An antibody against a T9SS sorting domain, one trial at a time

The surface this antibody covers is a stretch of beta sheet and the loop beside it, largely hydrophobic, with a lysine near one side. It belongs to the T9SS type A sorting domain-containing protein of Formosa undariae. Every structure and outcome here is computed, and nothing said about binding has been measured.

The target sequence: PVPAKNTLNIKGITKDTTVQIYNITGALVQSTAIRVNAAAIDTSSLNSGIYFIKIENTVKKFVINK

The starting antibody Fv: VH: QVQLQESGPGLVKPSETLSLTCTVSGGSLSGDYAFWGWIRQPPGKGLEWIGSISYEGWAMYNPSLKSRVTISVDTSKNQFSLKMNSMTAADTAVYYCARFTGSYSASSGTLQANPDTYWGQGTLVTVSS VL: QSALTQPPSVSGAPGQRVAISCTGSSANIGAGNAVHWYQQLPRTAPKLLIYGTSNRPSGVPDRFSGSQSGTSASLVITGLQPEDEADYFCQSVDNSLKGMVFGTGTKVTVL

Predicted structure:
Amino acid sequence: PVPAKNTLNIKGITKDTTVQIYNITGALVQSTAIRVNAAAIDTSSLNSGIYFIKIENTVKKFVINK
Amino acid sequence: QVQLQESGPGLVKPSETLSLTCTVSGGSLSGDYAFWGWIRQPPGKGLEWIGSISYEGWAMYNPSLKSRVTISVDTSKNQFSLKMNSMTAADTAVYYCARFTGSYSASSGTLQANPDTYWGQGTLVTVSS
Amino acid sequence: QSALTQPPSVSGAPGQRVAISCTGSSANIGAGNAVHWYQQLPRTAPKLLIYGTSNRPSGVPDRFSGSQSGTSASLVITGLQPEDEADYFCQSVDNSLKGMVFGTGTKVTVL
Repeated sequence: PVPAKNTLNIKGITKDTTVQIYNITGALVQSTAIRVNAAAIDTSSLNSGIYFIKIENTVKKFVINK
Repeated sequence: QVQLQESGPGLVKPSETLSLTCTVSGGSLSGDYAFWGWIRQPPGKGLEWIGSISYEGWAMYNPSLKSRVTISVDTSKNQFSLKMNSMTAADTAVYYCARFTGSYSASSGTLQANPDTYWGQGTLVTVSS
Repeated sequence: QSALTQPPSVSGAPGQRVAISCTGSSANIGAGNAVHWYQQLPRTAPKLLIYGTSNRPSGVPDRFSGSQSGTSASLVITGLQPEDEADYFCQSVDNSLKGMVFGTGTKVTVL
């Protein structure tokens, strides 16, 4: 997985939905509305670190490295 | 079965830096959902989270302590460490290292707690002249 | 003091039921974040007792149970035993602090 900086690339968004991003402790650090077929999420407000993104019923780990 | 052991000095002079190491045995620091924490408990009082670190080296800190705390990891020694600057008598406490696990359930697609939480035995650190 | 609030002490006779409350805020328990419970015997490290609000790890008797509603959680001990005399701490995650928060602790005394 390639570390992100200010955007995280995504795919498979089948409907307008809300994305939740959590830090390593499980705290919710970002909640963002996205539209069907969105290709990216703005992560510019996140510091470098490890995060978990929840989209619909899927959770994936990603890294911000600025 | 994972075991954790704290090591370091039991006495620190005021204004000096505390340096503690946690040695992990019976398992590896690596793990997608594991994070390695430092927690302290002043005598007769409750638990305070100091901070946590992933095996990749990404740390999160309690905001009230962040300005004087550094947590680091040495994967070659299977250890992680705590440095805390500017110690005062109020920092006298038992210091614990611990392994915490968040887990991802592919079947439910949710981040959820995991019973694999392990604590070290703790080490008393007294701050005194 | 970003802590979850617990009563300082509760007591009961052997065989009785005691309950320990853990009160948080909209940033932690009220946000739906799970509550974990630890038992701490004198001069020992905390031991995980309940995780994910209501789940018991292997080896924890079923007389221990947990629940969560609104901004609060509860640990219930039924059939109180002398060995249950200990300190009990709740723990959750606080979204404002972006980290772990612990409860203030409750001493359970068996009469």

Numbering runs sequentially along each chain, not by an antibody scheme. Antibody residues are marked heavy or light, and unmarked residues belong to the target. At the start, the heavy chain covers the sheet around I50, F52 and K61, and both chains meet the loop from I24 to L28. Each trial modifies the current lead, the best design so far, and is compared with it.

The first trial is heavy F35R, in CDR-H1, where the phenylalanine rests against I24 and T25. It scores far below the starting design. No reliable pose emerges, so the new contacts are unknown, but burying a charge against this uncharged loop is probably costly.

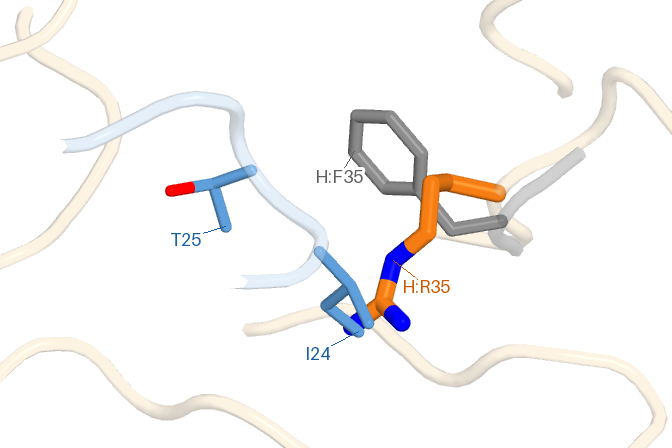
Heavy F35R near I24 and T25, overlaid on the earlier pose, with the old side chain gray, the new one orange and target residues blue. In every panel, a dashed line is a polar contact in that particular model; a bond that most other predictions lack is treated as absent in the text.

Next comes heavy E56W + heavy W58Y + light V93L. In CDR-H2, heavy E56 touches I50 and forms a salt bridge with K61, while heavy W58 covers S48, G49, I50, V63 and N65. Light V93, in CDR-L3, meets A27. The combination is predicted to impair binding severely, and its pose is too uncertain to read. Removing the acid opposite K61 is a plausible cause, though no mutation is tested alone.

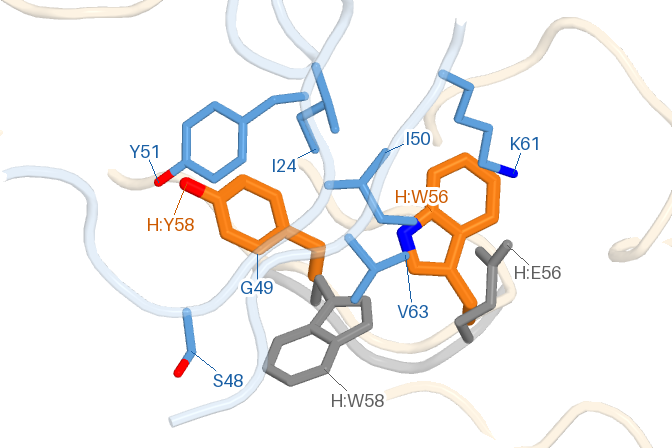
Heavy E56W + heavy W58Y near I50, K61 and V63, overlaid on the earlier pose.

Heavy F35V puts a smaller hydrophobic residue in place of the ring facing I24 and T25. It scores above the starting design and becomes the current lead. Valine keeps I24, and heavy M60 picks up T25, although heavy D32 loses its salt bridge to K61 and heavy W58 leaves N65. Less bulk may let the loop settle more comfortably.

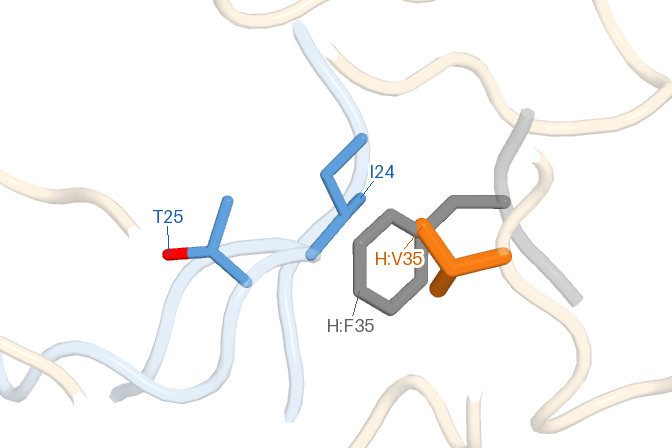
Heavy F35V beside I24 and T25.

Heavy W58Y + heavy Y104W exchanges aromatics. Heavy W58 now lies over S48, G49 and I50, and heavy Y104, in CDR-H3, only grazes Y22. The pair is expected to help and is carried forward. The new tyrosine adds V63, the tryptophan spreads across Y22, F52 and V59, and heavy D32 regains its salt bridge. Broader coverage of the sheet is the likely benefit, though the credit cannot be divided.

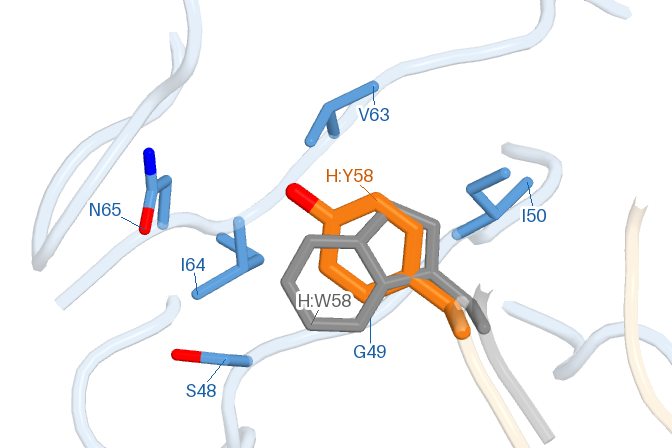
Heavy W58Y with S48, G49, I50 and V63.

Light K98R changes a CDR-L3 lysine that leans on V29 and hydrogen-bonds to N23 through its own backbone. The result is level with the current lead, which stays. Arginine keeps both interactions, as might be expected of another long, basic residue.

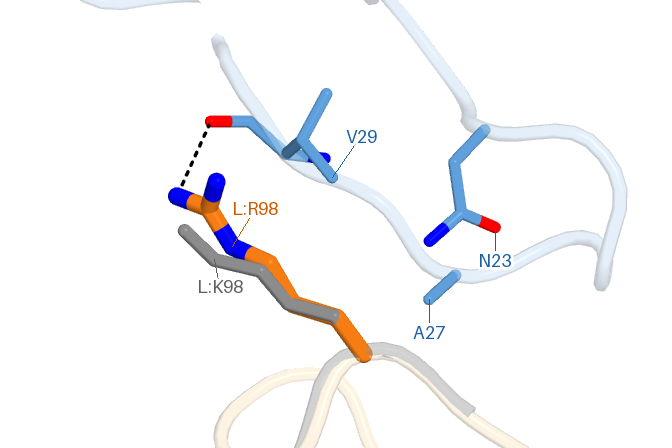
Light K98R near N23, A27 and V29.

Heavy T110K alters a CDR-H3 threonine with no consistent target contact. Predicted binding is essentially unchanged, so it is not adopted. The lysine just brushes Y22, apparently too lightly to matter.

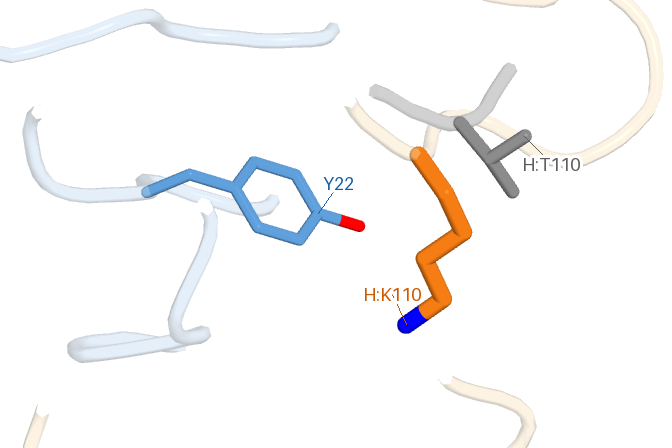
Heavy T110K near Y22.

Next door, heavy L111I replaces a leucine that skims G26. This too scores about the same and is set aside. Isoleucine makes no lasting contact, but there was little to lose.

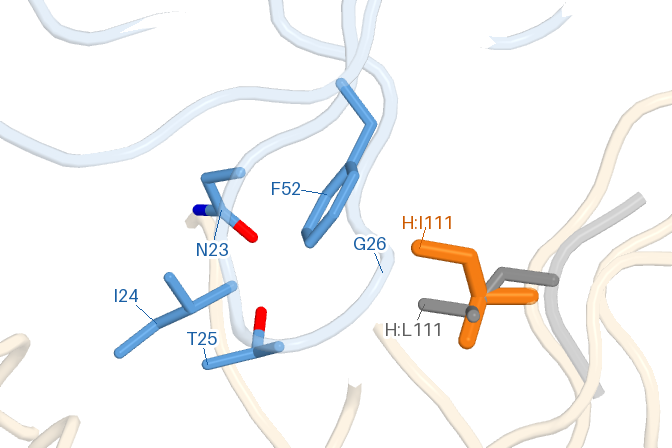
Heavy L111I near G26 and F52.

In heavy D32Y + heavy I53V + light G99K, the aspartate lies against K61 and forms a salt bridge with it. Heavy I53 is at the fringe of I24, and light G99 at the fringe of T25 and A27. The set is expected to hurt and is dropped. Tyrosine touches K61 and hydrogen-bonds with it, while the other new residues remain marginal. Heavy Y33 gains a hydrogen bond to the V59 backbone and heavy M60 reaches N23, but light K98 loses its bond to N23. The missing charge pair may contribute, although these contacts do not single out a cause.

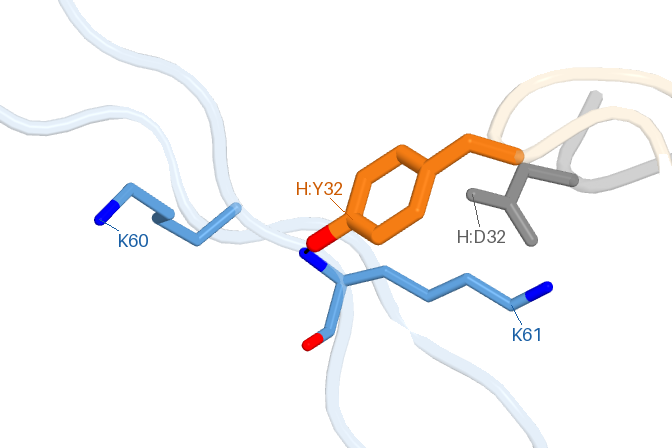
Heavy D32Y beside K60 and K61.

Heavy Y33L + light M100F replaces a tyrosine resting on F52 and a methionine that hardly reaches T25. The variant ties with the current lead and is not kept. Leucine still meets F52, and phenylalanine engages T25 as the framework residue heavy W49 lets go of it. This looks like an even trade of hydrophobic contacts.

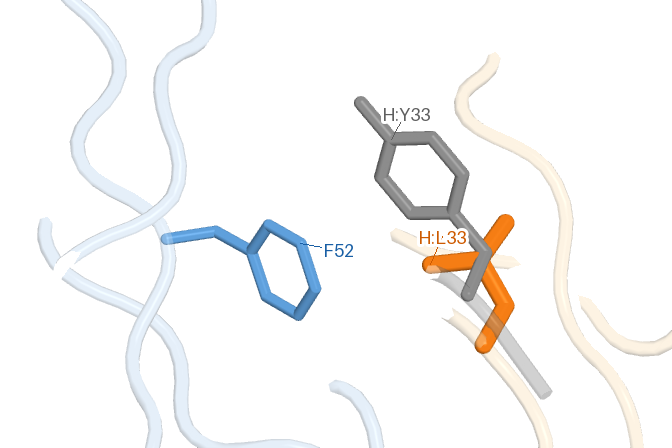
Heavy Y33L against F52.

Heavy G102L adds a side chain to CDR-H3 where glycine makes no regular contact. It is predicted to improve binding and becomes the current lead. Leucine reaches I24, T25 and F52, and heavy L111 takes over Y22 from heavy W104. The likely gain comes from filling a hydrophobic gap between the target's loop and sheet.

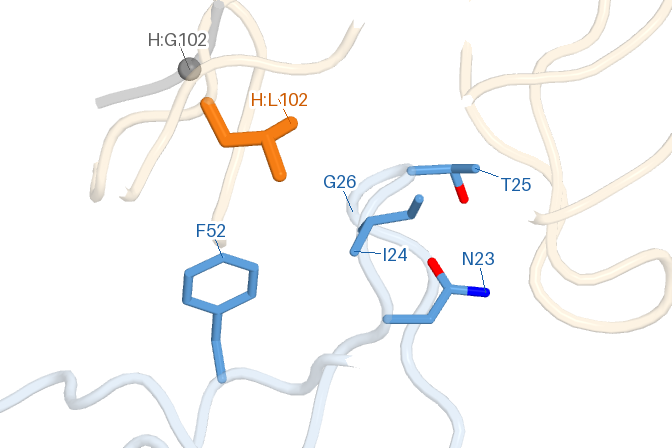
Heavy G102L among I24, T25 and F52.

Heavy I53L + heavy Y58E + light K98I follows. Heavy I53 grazes I24, heavy Y58 covers S48, G49, I50 and V63, and light K98 contacts N23 and V29. This scores far below the current lead and is discarded. Leucine stays peripheral, glutamate meets I24, G49 and I50 but misses S48 and V63, and isoleucine loses the lysine's firm contacts. Heavy D32 also lies less closely against K61. Loosening both chains at once may explain the drop.

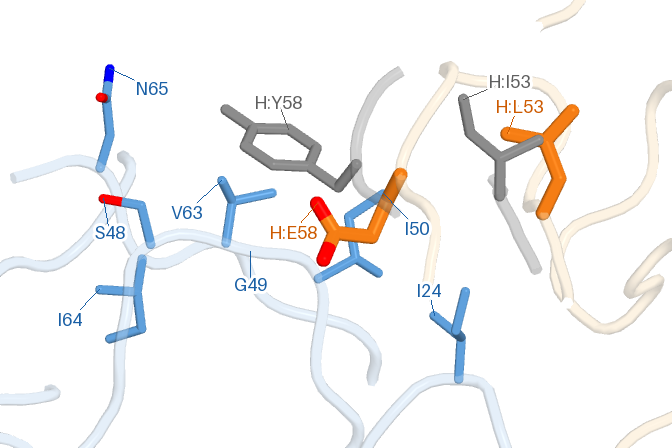
Heavy Y58E + heavy I53L near I24, G49, I50 and V63.

Then comes heavy T110K + heavy L111M + light G99A. Heavy T110 now skims Y22, heavy L111 sits on Y22 and F52, and light G99 brushes T25 and A27. Together they score above the current lead and replace it. Lysine settles against Y22, methionine extends the leucine's coverage to V59, and alanine only grazes T25. Heavy D32 adds a backbone hydrogen bond to K61 and light M100 engages T25, while light K98 loses its bond to N23. Longer, flexible side chains may follow the sheet better, but the gain belongs to the set, as heavy T110K alone was neutral on an earlier lead.

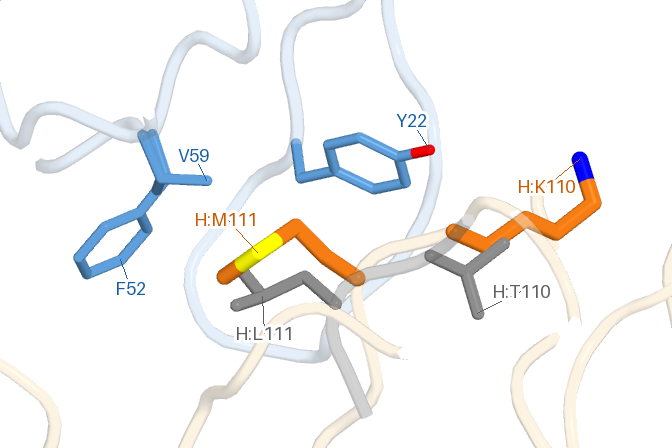
Heavy L111M + heavy T110K with Y22, F52 and V59.

Heavy E56Y replaces the glutamate that touches I50 and pairs with K61. It is predicted to impair binding sharply and is not kept. Tyrosine contacts both residues and even hydrogen-bonds to K61, but the salt bridge is gone, as is the backbone bond from heavy D32. A neutral hydrogen bond seems a poor substitute for charge here.

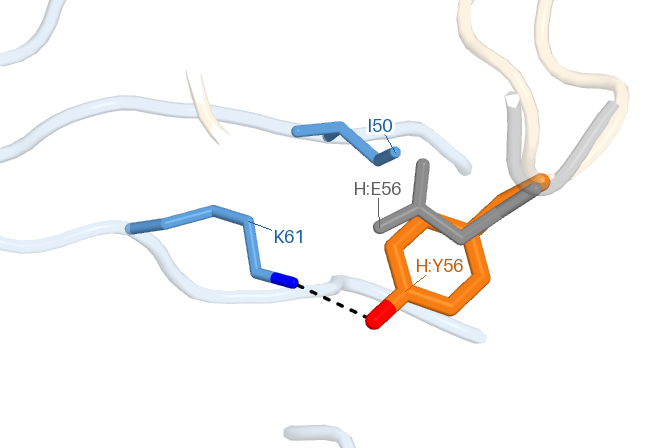
Heavy E56Y beside I50 and K61.

Heavy Y58D removes the ring lying over G49, I50 and V63. The score is comparable, and the current lead keeps its tyrosine. Aspartate gives up V63 but holds G49 and I50 and hydrogen-bonds to the I50 backbone, which may compensate. An acid is thus tolerated here, so charge alone is unlikely to explain the trial containing heavy Y58E.

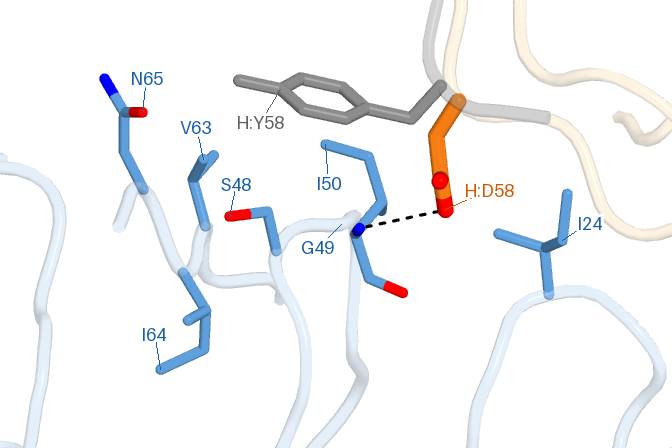
Heavy Y58D near G49, I50 and V63.

Heavy Y55F + heavy E56G changes a tyrosine in faint contact with K61 and, again, the glutamate serving I50 and K61. The pair falls far below the current lead and is dropped. Phenylalanine makes no stable contact, glycine scarcely reaches I50, and heavy D32 loses its backbone bond. As with the other replacements of heavy E56, the missing acid is the likeliest cause.

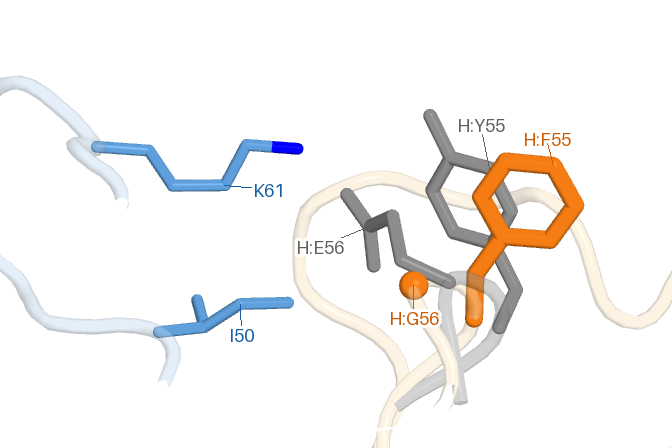
Heavy E56G + heavy Y55F near I50 and K61.

Light V93Y + light K98N replaces the residues resting on A27 and V29, respectively. It is expected to hurt badly, so the current lead stands. Tyrosine spreads over T25, G26 and A27, and asparagine trades V29 for a hydrogen bond to N23. Meanwhile, heavy L102 loses F52 and heavy M111 loses V59. Extra bulk at the loop may be shifting CDR-H3 off the sheet, though either mutation could contribute.

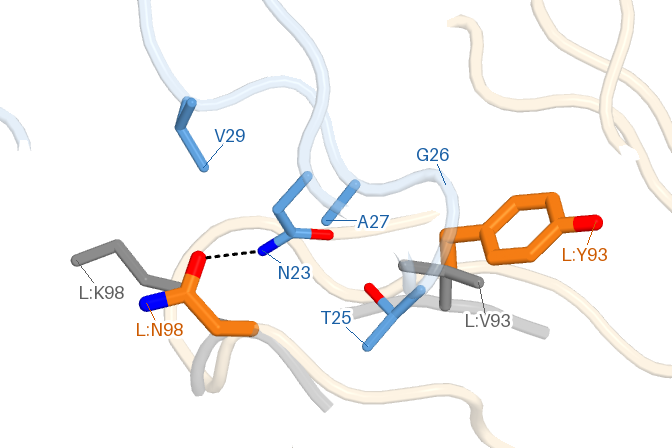
Light V93Y + light K98N around N23, T25, G26, A27 and V29.

Light K98V shortens the side chain that leans on V29. It scores below the current lead and is left out. Valine only brushes N23, T25, A27 and V29. Light V93 gains G26, but light N95 no longer lies against L28 and heavy D32 loses its backbone bond. Since arginine was tolerated, length or positive charge probably matters here.

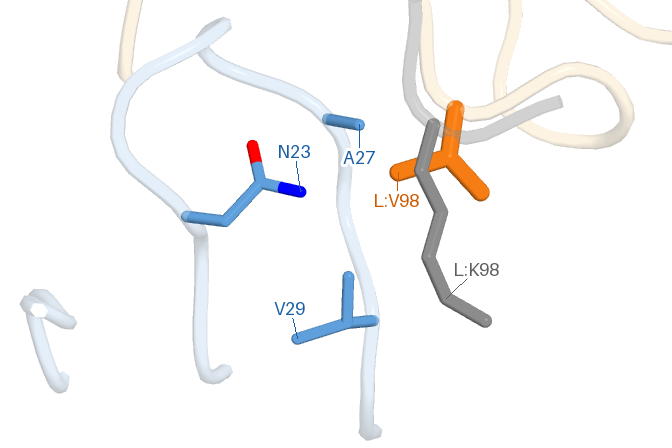
Light K98V near N23, A27 and V29.

Heavy Y33W + heavy S52Q enlarges the tyrosine on F52 and a serine at the edge of I24. The predicted harm to binding is large, and neither is kept. Tryptophan adds V59, glutamine meets T25 and hydrogen-bonds to the I24 backbone, and light V93 gains G26. However, light M100 loses T25 and heavy D32 its backbone bond. Crowding is possible, but the contacts do not explain so large a drop.

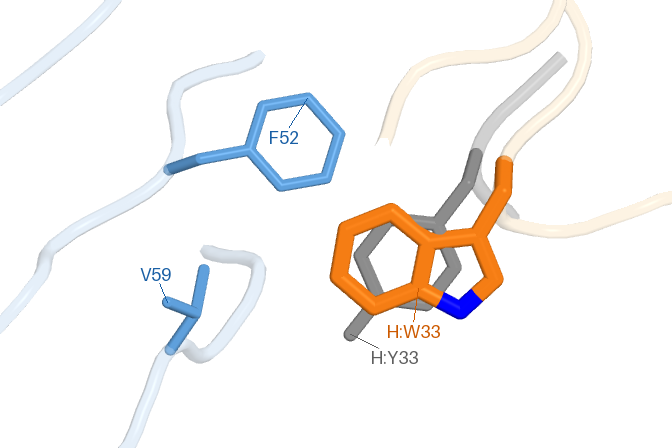
Heavy Y33W with F52 and V59.

The best design overall carries heavy F35V + heavy W58Y + heavy G102L + heavy Y104W + heavy T110K + heavy L111M + light G99A. It scores far above the start, and its interface is predicted with confidence.

Its sequence: VH: QVQLQESGPGLVKPSETLSLTCTVSGGSLSGDYAVWGWIRQPPGKGLEWIGSISYEGYAMYNPSLKSRVTISVDTSKNQFSLKMNSMTAADTAVYYCARFTLSWSASSGKMQANPDTYWGQGTLVTVSS VL: QSALTQPPSVSGAPGQRVAISCTGSSANIGAGNAVHWYQQLPRTAPKLLIYGTSNRPSGVPDRFSGSQSGTSASLVITGLQPEDEADYFCQSVDNSLKAMVFGTGTKVTVL

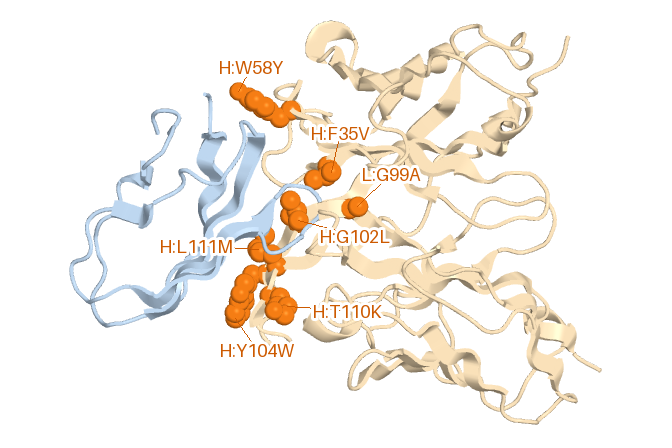
The final complex, with the target pale blue, the antibody pale orange and the side chains that differ from the start as orange spheres.

What the predictions favor against this target is close hydrophobic coverage with a charged anchor. K61 calls for acidic partners, most clearly heavy E56, supported by heavy D32. The sheet around Y22, F52 and V59 suits heavy W104 and heavy M111, with heavy K110 alongside and tyrosine or leucine at heavy 33. At I24, a compact valine at heavy 35 is favored, as is a leucine at heavy 102 that bridges to F52. Heavy 58, over G49 and I50, accepts tyrosine or aspartate. On the light side, the favored design keeps V93 at A27, N95 hydrogen-bonded to the L28 backbone, and a long, basic residue at 98 beside V29.

The predictions argue against removing the acid at heavy 56, placing arginine at heavy 35 or shortening light 98. More tentatively, since the evidence comes from combined mutations, they discourage extra bulk at light 93 and heavy 52, both facing the target's loop.